Antibody variants against a Rhizobium DUF982 domain-containing protein

Target, the DUF982 domain-containing protein from Rhizobium: MALDTFEHPIYAQRKYFVQEVAGLDDVFDFLDEWPQEKRGITYEVMLDACRKAANRQLPASVVAANFSRFLKKHGKLADMEDVPLHLRRVSDRNVSGI

Starting antibody Fv, with heavy (H:) and light (L:) chains each numbered sequentially: VH: QVQLQESGPGLVKPSETLSLTCTVSGFSKVGFLRHWVRQAPGKGLEWLGVIRIGGVTLYNTPFTSRLTISVDTSKNQFSLKLSSVTAADTAVYYCARGLDSALQHWGQGTLVTVSS VL: EIVLTQSPDFQSVTPKEKVTITCRASQSVGRRFHWYQQKPDQSPKLLIKHATTLDSGIPSRFSGSGSGTDFTLTINSLEAEDAATYYCQQKLNGLITFGQGTKLEIK

Predicted complex (target, then binder):
Amino acid sequence: MALDTFEHPIYAQRKYFVQEVAGLDDVFDFLDEWPQEKRGITYEVMLDACRKAANRQLPASVVAANFSRFLKKHGKLADMEDVPLHLRRVSDRNVSGI
Amino acid sequence: QVQLQESGPGLVKPSETLSLTCTVSGFSKVGFLRHWVRQAPGKGLEWLGVIRIGGVTLYNTPFTSRLTISVDTSKNQFSLKLSSVTAADTAVYYCARGLDSALQHWGQGTLVTVSS
Amino acid sequence: EIVLTQSPDFQSVTPKEKVTITCRASQSVGRRFHWYQQKPDQSPKLLIKHATTLDSGIPSRFSGSGSGTDFTLTINSLEAEDAATYYCQQKLNGLITFGQGTKLEIK
């Protein structure tokens, strides 16, 4: 496994699609497109973590954990991609056939 | 609409530093990755590198010792410096940007000739 | 480094024909796979992103398919303005590479 790749991908909600975030580079892509008016403290902490990881000063696993928390805080962690089998809600089932 | 324009000298002597600037206009709320791509005459496209948000660069492997990409956010510009050039560095140089590395916006390109 | 090898390098084609260009990656790549068109003396233009999605304003005669190592650009019913060089592009682990290009000329 490369030092900049995540053991498990994170799925980030974009405006028109869900992005698979499989490593540090994908986190940089996401942050580069983050709206300027929303770049507060949590964004700056996330960006600093990415800089440290790019300089080999922070493990990729820590970036992955921090990025998952960042996405969840901002409502951008994709539910569909991360839903375990036991989370089959009634609202997610088709009306026909049950 | 985002527009990109390359500028810089069209002629550079061997062993010297090639220096180009890309000016970005038509600002969008969506951030952008800032790439440099080149194309030698009659040849294909060659990606040189990117500067990401926060000033973190990534360079294509053959260029890691010679390439510097930088940004001037106050002027909405980013720049390329390629040191120790040879005739093999003669090319049209493009700046480009886009989402998810699908390079949607390209400058018009500028030819740089390395000649003694 | 991931090498993208296009086929063919060059093709002379007749208008209205179906044209197929392939791109093979030296190892499996993700969904960050794109196609570009470059007409003589012009900048490259994005045609297809994420292997299959037409960029805005691209005619429906263009289509893309494939995954993993094998990708295909198809032009259904070629038109004269489609004479250009076509490039595939991938991104994996932050690094971008392009195919060597496929030049299409009209007979």

All structures and outcomes below are predictions from modelling, and none has been measured in an experiment.

1. The H:L99V + L:G94D substitutions are predicted to reduce affinity for the target. In the starting design, H:L99 rests against target E33 and L:G94 grazes target D25. The variant cannot be placed reliably, so its contacts are unknown. An aspartate beside D25 may be repelled, and valine has less reach than leucine. The starting design remains the current lead.

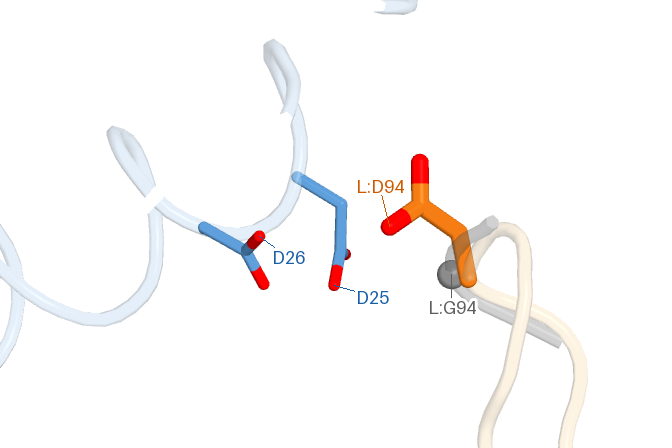
L:G94D overlaid on the starting pose near target D25 and D26, with the old side chain gray, the new one orange and target residues blue. Dashes in these pictures mark polar contacts in a single prediction; the description keeps to bonds found in a majority of the models.

2. The H:G31E + H:G54P variant shows far poorer predicted binding. In the current lead, H:G31 forms a backbone-to-backbone hydrogen bond with target D32, and H:G54 lightly touches target L47 and R51. No dependable complex emerges for the variant. Glycine allows close approach and unusual backbone angles, so a larger glutamate or a rigid proline could disturb either loop.

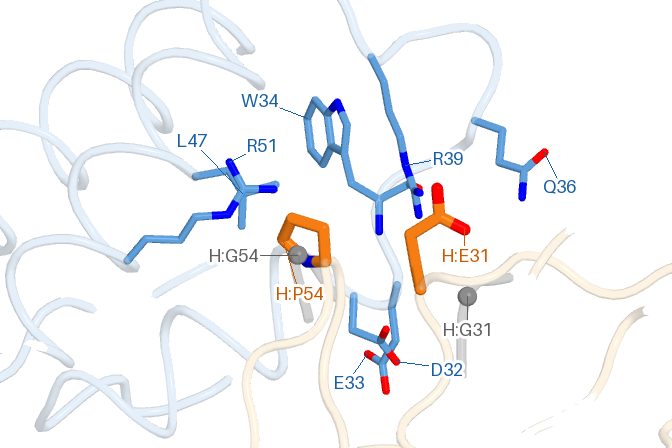
H:G31E + H:G54P overlaid on the lead's pose near target D32, E33, L47 and R51.

3. Modelled in complex with the target, the H:K29R + H:R52K variant is seemingly a stronger binder. H:K52 keeps the arginine's salt bridge to target D25 and its contact with F28, and also pairs with target D29. H:K29 brushes target Q36, whereas H:R29 has no stable partner, and H:G31 loses its backbone bond. Fuller pairing with the acidic helix may explain the gain, although neither mutation is tested alone. This design becomes the current lead.

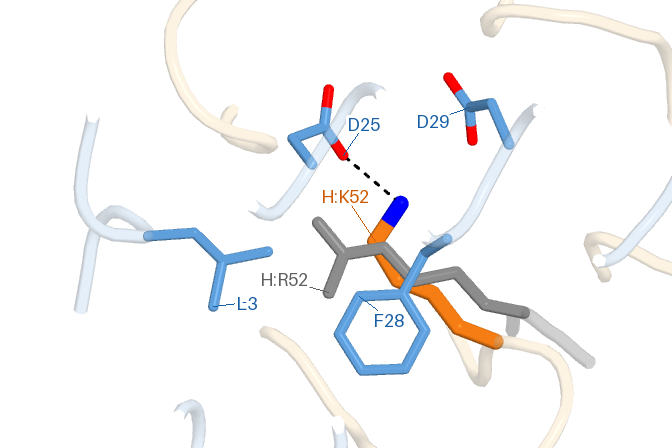
H:R52K beside target L3, D25, F28 and D29.

4. The H:L99K + L:N93M substitutions sharply reduce predicted affinity. In the current lead, H:L99 lies against target E33, while L:N93 contacts target A2 and bonds through its backbone to that of target L3. The variant's placement is too uncertain to show what changes. Lysine might look like a natural partner for E33, but nearby opposite charges do not guarantee a workable geometry.

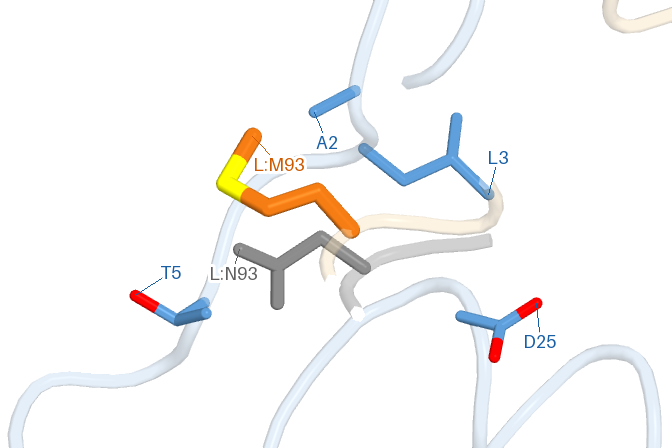
L:N93M overlaid on the lead's pose near target A2, L3, T5 and D25.

5. The H:L33A + H:K52R variant shows better computed binding. H:L33 skims target D29 and D32, and alanine skims only D32. The restored H:R52 holds target D25 and F28 but gives up the bridge to D29. The antibody shifts, bringing H:V30 against target E33 and forming backbone bonds from H:R29 to target Q36 and from H:G31 to D32. The smaller alanine plausibly lets CDR-H1 settle closer. Both mutations carry forward into the current lead.

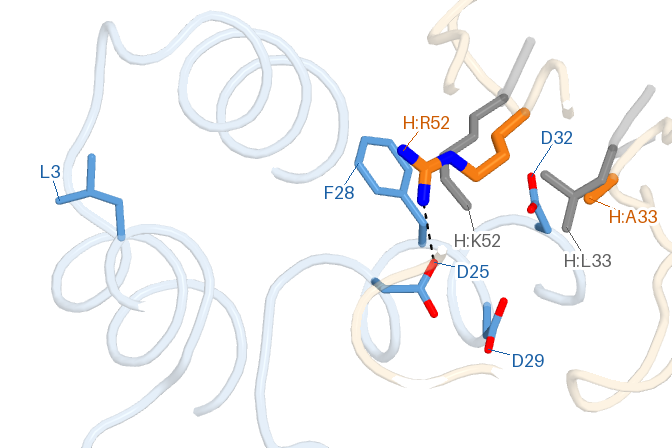
H:L33A + H:K52R beside target D25, F28, D29 and D32.

6. In the modelled complex, the L:R31N + L:R32Y variant appears to be a much weaker binder. L:R31 contacts target H86, while asparagine turns to target F17 and the V18 backbone. L:R32 forms salt bridges with target E20 and D26 and bonds to the E20 backbone, whereas tyrosine touches and hydrogen-bonds to target Q19. The new contacts probably cannot replace positive charge at this acidic patch.

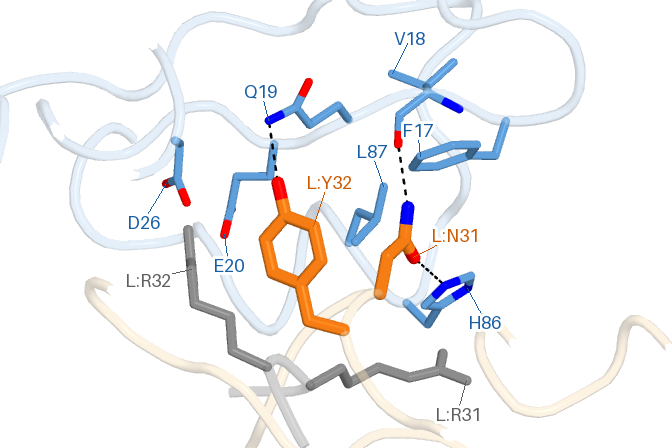
L:R31N + L:R32Y among target F17, V18, Q19, E20, D26 and H86.

7. The H:G31K + L:N93Y substitutions are expected to reduce affinity greatly. In the current lead, H:G31 has its backbone bond to target D32, and L:N93 only just reaches target T5 and D25. The variant has no trustworthy pose. As in design 2, a side chain at H:31 may crowd the close backbone approach, though the bulky tyrosine could also contribute.

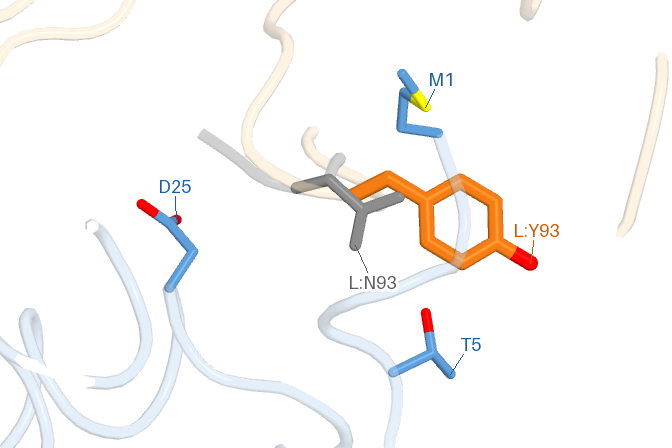
L:N93Y beside target M1, T5 and D25.

8. The H:R29K + L:R31G variant shows poorer predicted binding. Lysine keeps the backbone bond to target Q36 but lacks the salt bridge that H:R29 now makes with target E37. Glycine at L:31 gives up the contact with target H86. Either loss could matter, and the first illustrates that keeping a charge need not keep a salt bridge.

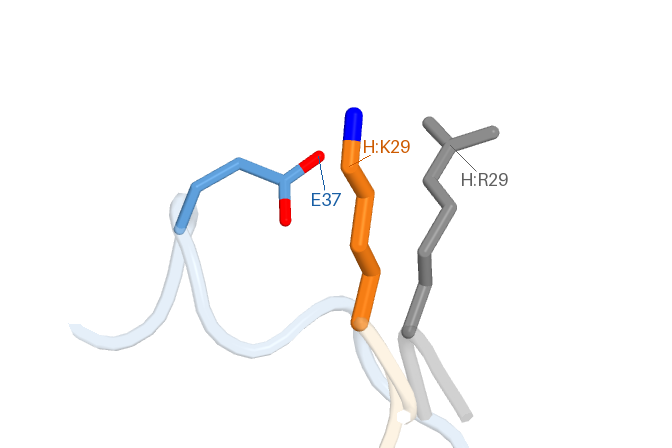
H:R29K beside target E37.

9. When modelled with the target, the H:F32Y + H:R52A variant seems a far weaker binder. H:F32 has only a marginal contact with target D32, whereas H:R52 pairs with target D25 and leans on F28. The variant cannot be positioned with confidence. Alanine offers neither the charge nor the long side chain shared by arginine and lysine, which makes it the likelier cause.

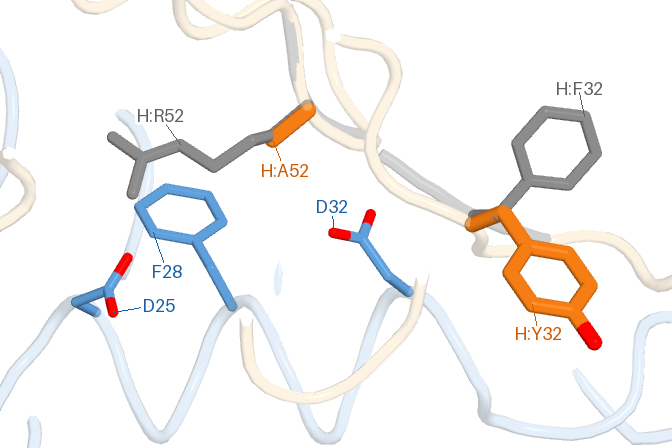
H:F32Y + H:R52A overlaid on the lead's pose near target D25, F28 and D32.

10. The H:G98Q + H:S101L substitutions enhance predicted affinity. H:G98 has no lasting contact, but glutamine hydrogen-bonds to target D29. H:S101 grazes target D29 and E33, while leucine nestles against target F17, Q19 and D29. Elsewhere, L:H50 reaches F17 and the backbones of H:F32 and H:A33 bond to target D32, as H:R29 and H:I53 lose backbone bonds. The larger side chains appear to fill unused space with suitable polar and nonpolar groups. This design becomes the current lead.

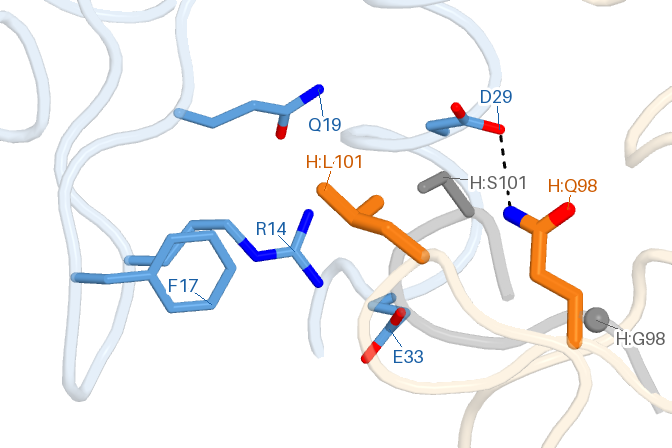
H:G98Q + H:S101L among target R14, F17, Q19, D29 and E33.

11. The H:V30W + L:K91Y variant shows poorer modelled binding. H:V30 sits against target E33, whereas tryptophan lies on target Q36. L:K91 forms salt bridges with target D25 and D29, and tyrosine finds no steady partner. H:R52 picks up D29, but H:G31 loses its backbone bond. Lost charge beside the aspartates is a plausible cause, as is added bulk in CDR-H1.

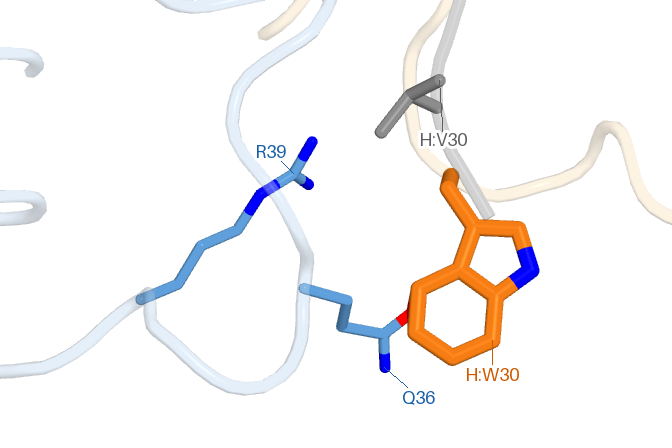
H:V30W near target Q36 and R39, with the lead overlaid on the variant's pose.

12. The H:F32Y + L:R32S variant, modelled on the target, is seemingly a weaker binder. Tyrosine preserves the backbone bond to target D32 and adds a contact with target R39. Serine loses the hold of L:R32 on target E20 and D26, and L:K91 releases target D25. Together with design 6, this suggests that the acidic patch favors a long, positive side chain at L:32.

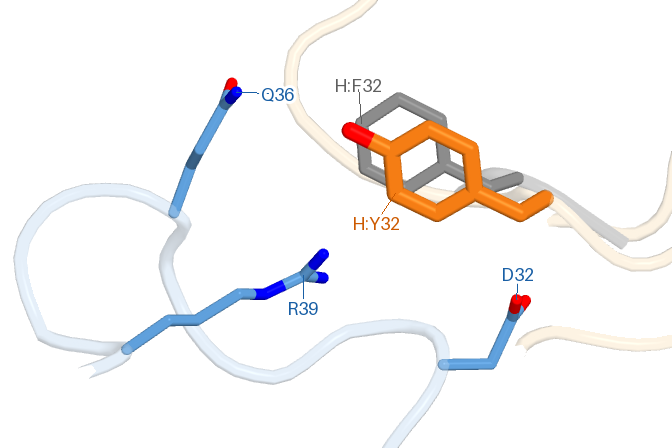
H:F32Y beside target D32, Q36 and R39.

13. The H:Q98Y + L:R31E substitutions are computed to lower affinity. Tyrosine exchanges the glutamine's hydrogen bond to target D29 for glancing contacts with D29 and E33. L:E31 hydrogen-bonds to target H86, on which the arginine rests in the current lead, and the backbone bonds around target D32 rearrange. The cost may come from the lost D29 bond or from adding negative charge near an acidic surface.

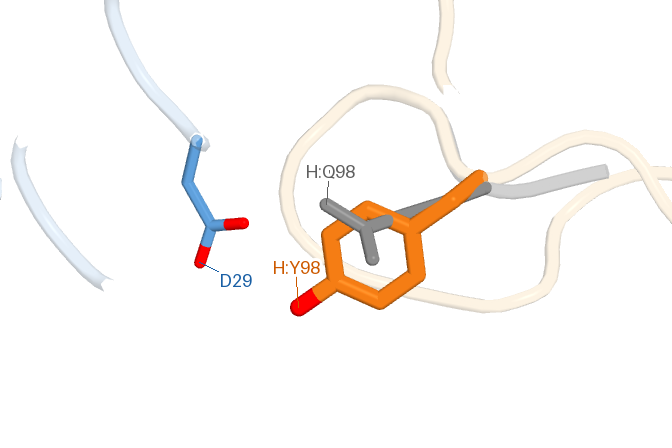
H:Q98Y beside target D29.

14. The H:V30G + H:I53V variant shows essentially unchanged predicted binding. Glycine drops the contact of H:V30 with target E33 and only brushes D32. H:V53 covers target L31, D32 and L47 as isoleucine does, and adds a backbone bond to D32, so a smaller branched residue seems sufficient. H:L99 leaves E33 and L:K91 leaves target D25 without an evident net cost. The current lead is retained.

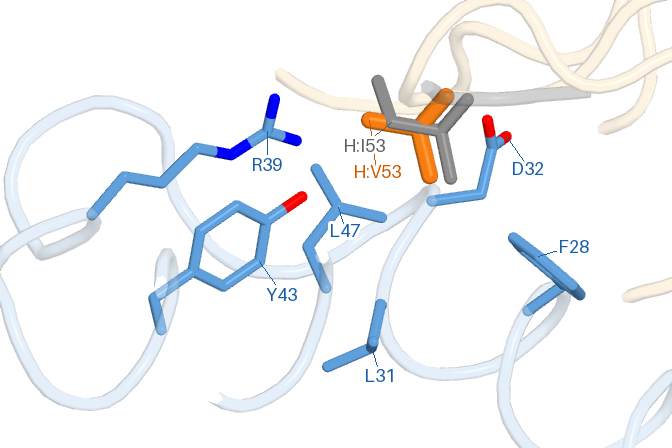
H:I53V among target F28, L31, D32, Y43 and L47.

15. In the modelled complex, the H:R29S + H:V30G variant seems no different as a binder. Serine loses the salt bridge to target E37, and glycine trades the contact with target E33 for faint ones with D32 and Q36. Both original side chains therefore look dispensable, which hints that L:R31G is the costlier mutation in design 8. Neither change is carried forward.

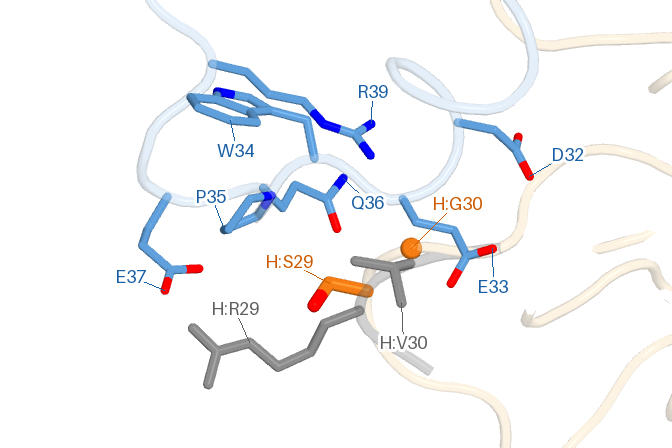
H:R29S + H:V30G beside target D32, E33, Q36 and E37.

16. The H:G31K + L:R32K substitutions reduce predicted affinity. H:K31 replaces the glycine's backbone bond with loose contacts around target D32, E33, Q36 and R39, and H:F32 and H:A33 also lose their bonds to D32. L:K32 keeps the bridge to target D26 and the bond to the E20 backbone, but not the E20 salt bridge. A disturbed CDR-H1 fits the other H:G31 variants, though the light-chain mutation may share the cost.

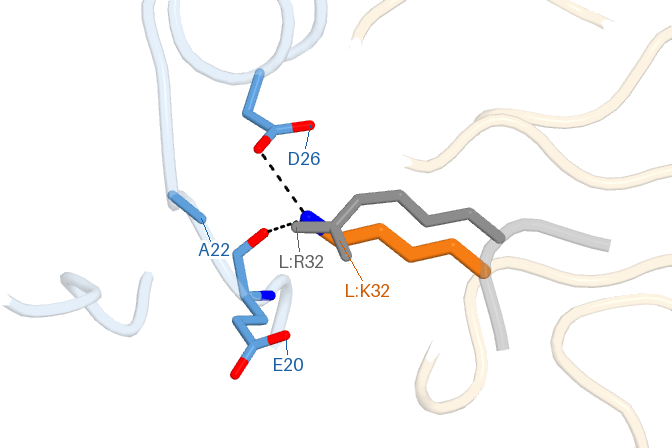
L:R32K beside target E20, A22 and D26.

17. The H:G54Y + L:H50V variant shows about the same computed binding. H:G54 bonds through its backbone to target R51, whereas tyrosine hydrogen-bonds to target E44 and lies against L47. L:V50 contacts target F17, as histidine does. H:R52 gains a bridge to target D29, while H:V56 leaves target F28 and R51. Gains and losses appear to cancel, and the current lead stays.

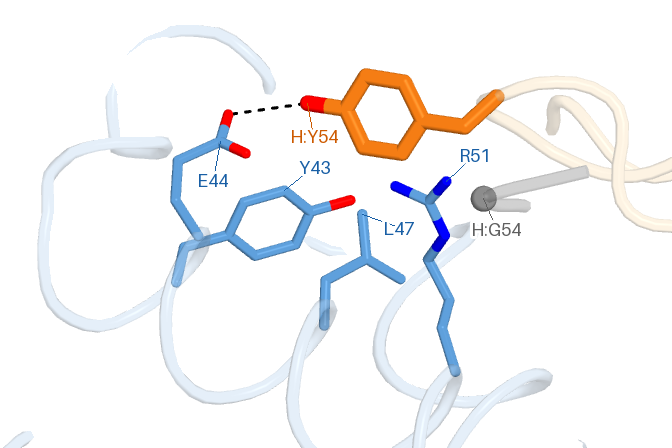
H:G54Y beside target Y43, E44, L47 and R51.

18. Modelled with the target, the H:F32K + L:H50F variant is seemingly neither stronger nor weaker as a binder. Lysine keeps the bond from H:32 to target D32, presumably because it is made by the backbone. Phenylalanine at L:50 maintains the contact with target F17. Both positions seem tolerant, and the current lead is unchanged.

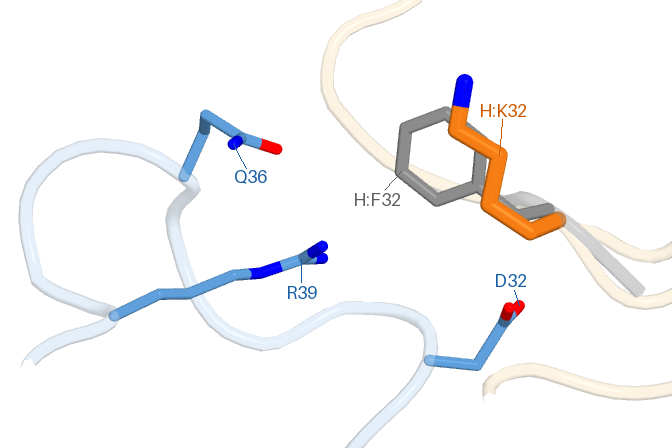
H:F32K beside target D32, Q36 and R39.

The best design overall is design 10, which differs from the start by H:K29R + H:L33A + H:G98Q + H:S101L. Its interface is modelled with confidence, and it is predicted to bind far better than the starting antibody.

Its sequence: VH: QVQLQESGPGLVKPSETLSLTCTVSGFSRVGFARHWVRQAPGKGLEWLGVIRIGGVTLYNTPFTSRLTISVDTSKNQFSLKLSSVTAADTAVYYCARQLDLALQHWGQGTLVTVSS VL: EIVLTQSPDFQSVTPKEKVTITCRASQSVGRRFHWYQQKPDQSPKLLIKHATTLDSGIPSRFSGSGSGTDFTLTINSLEAEDAATYYCQQKLNGLITFGQGTKLEIK

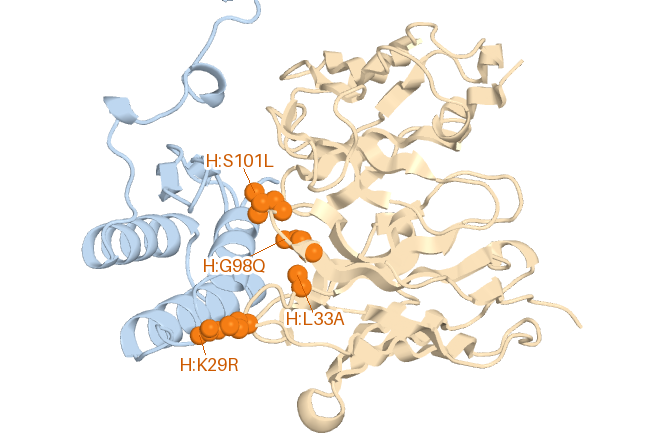
The whole final complex, with the target pale blue, the antibody pale orange and the side chains that differ from the start as orange spheres.

Against this target, the predictions favor positive charge facing the acidic surface. That means arginine at L:32 for target E20 and D26, lysine at L:91 near target D25 and D29, and arginine or lysine at H:52 for target D25 and F28. They also favor a CDR-H1 whose backbone can approach target D32, with glycine at H:31 and a small residue such as alanine at H:33.

In CDR-H3, the preferred combination is a hydrogen-bonding glutamine at H:98 for target D29 and leucine at H:101 against target F17 and Q19, with leucine retained at H:99. Branched nonpolar residues suit H:53, against target L31 and L47, and H:V56 covers target F28 and R51. There is more freedom at H:29, H:32 and L:50, while H:30 accepts glycine and H:54 accepts tyrosine.

The predictions disfavor removing the positive side chains at H:52, L:31, L:32 or L:91, adding acidic residues near the target's own, and putting large side chains at H:31. Proline at H:54, tryptophan at H:30, tyrosine at H:98 and bulkier residues at L:93 also appear only in designs predicted to bind more weakly. Because every design changes two residues together, these preferences for individual positions remain inferences.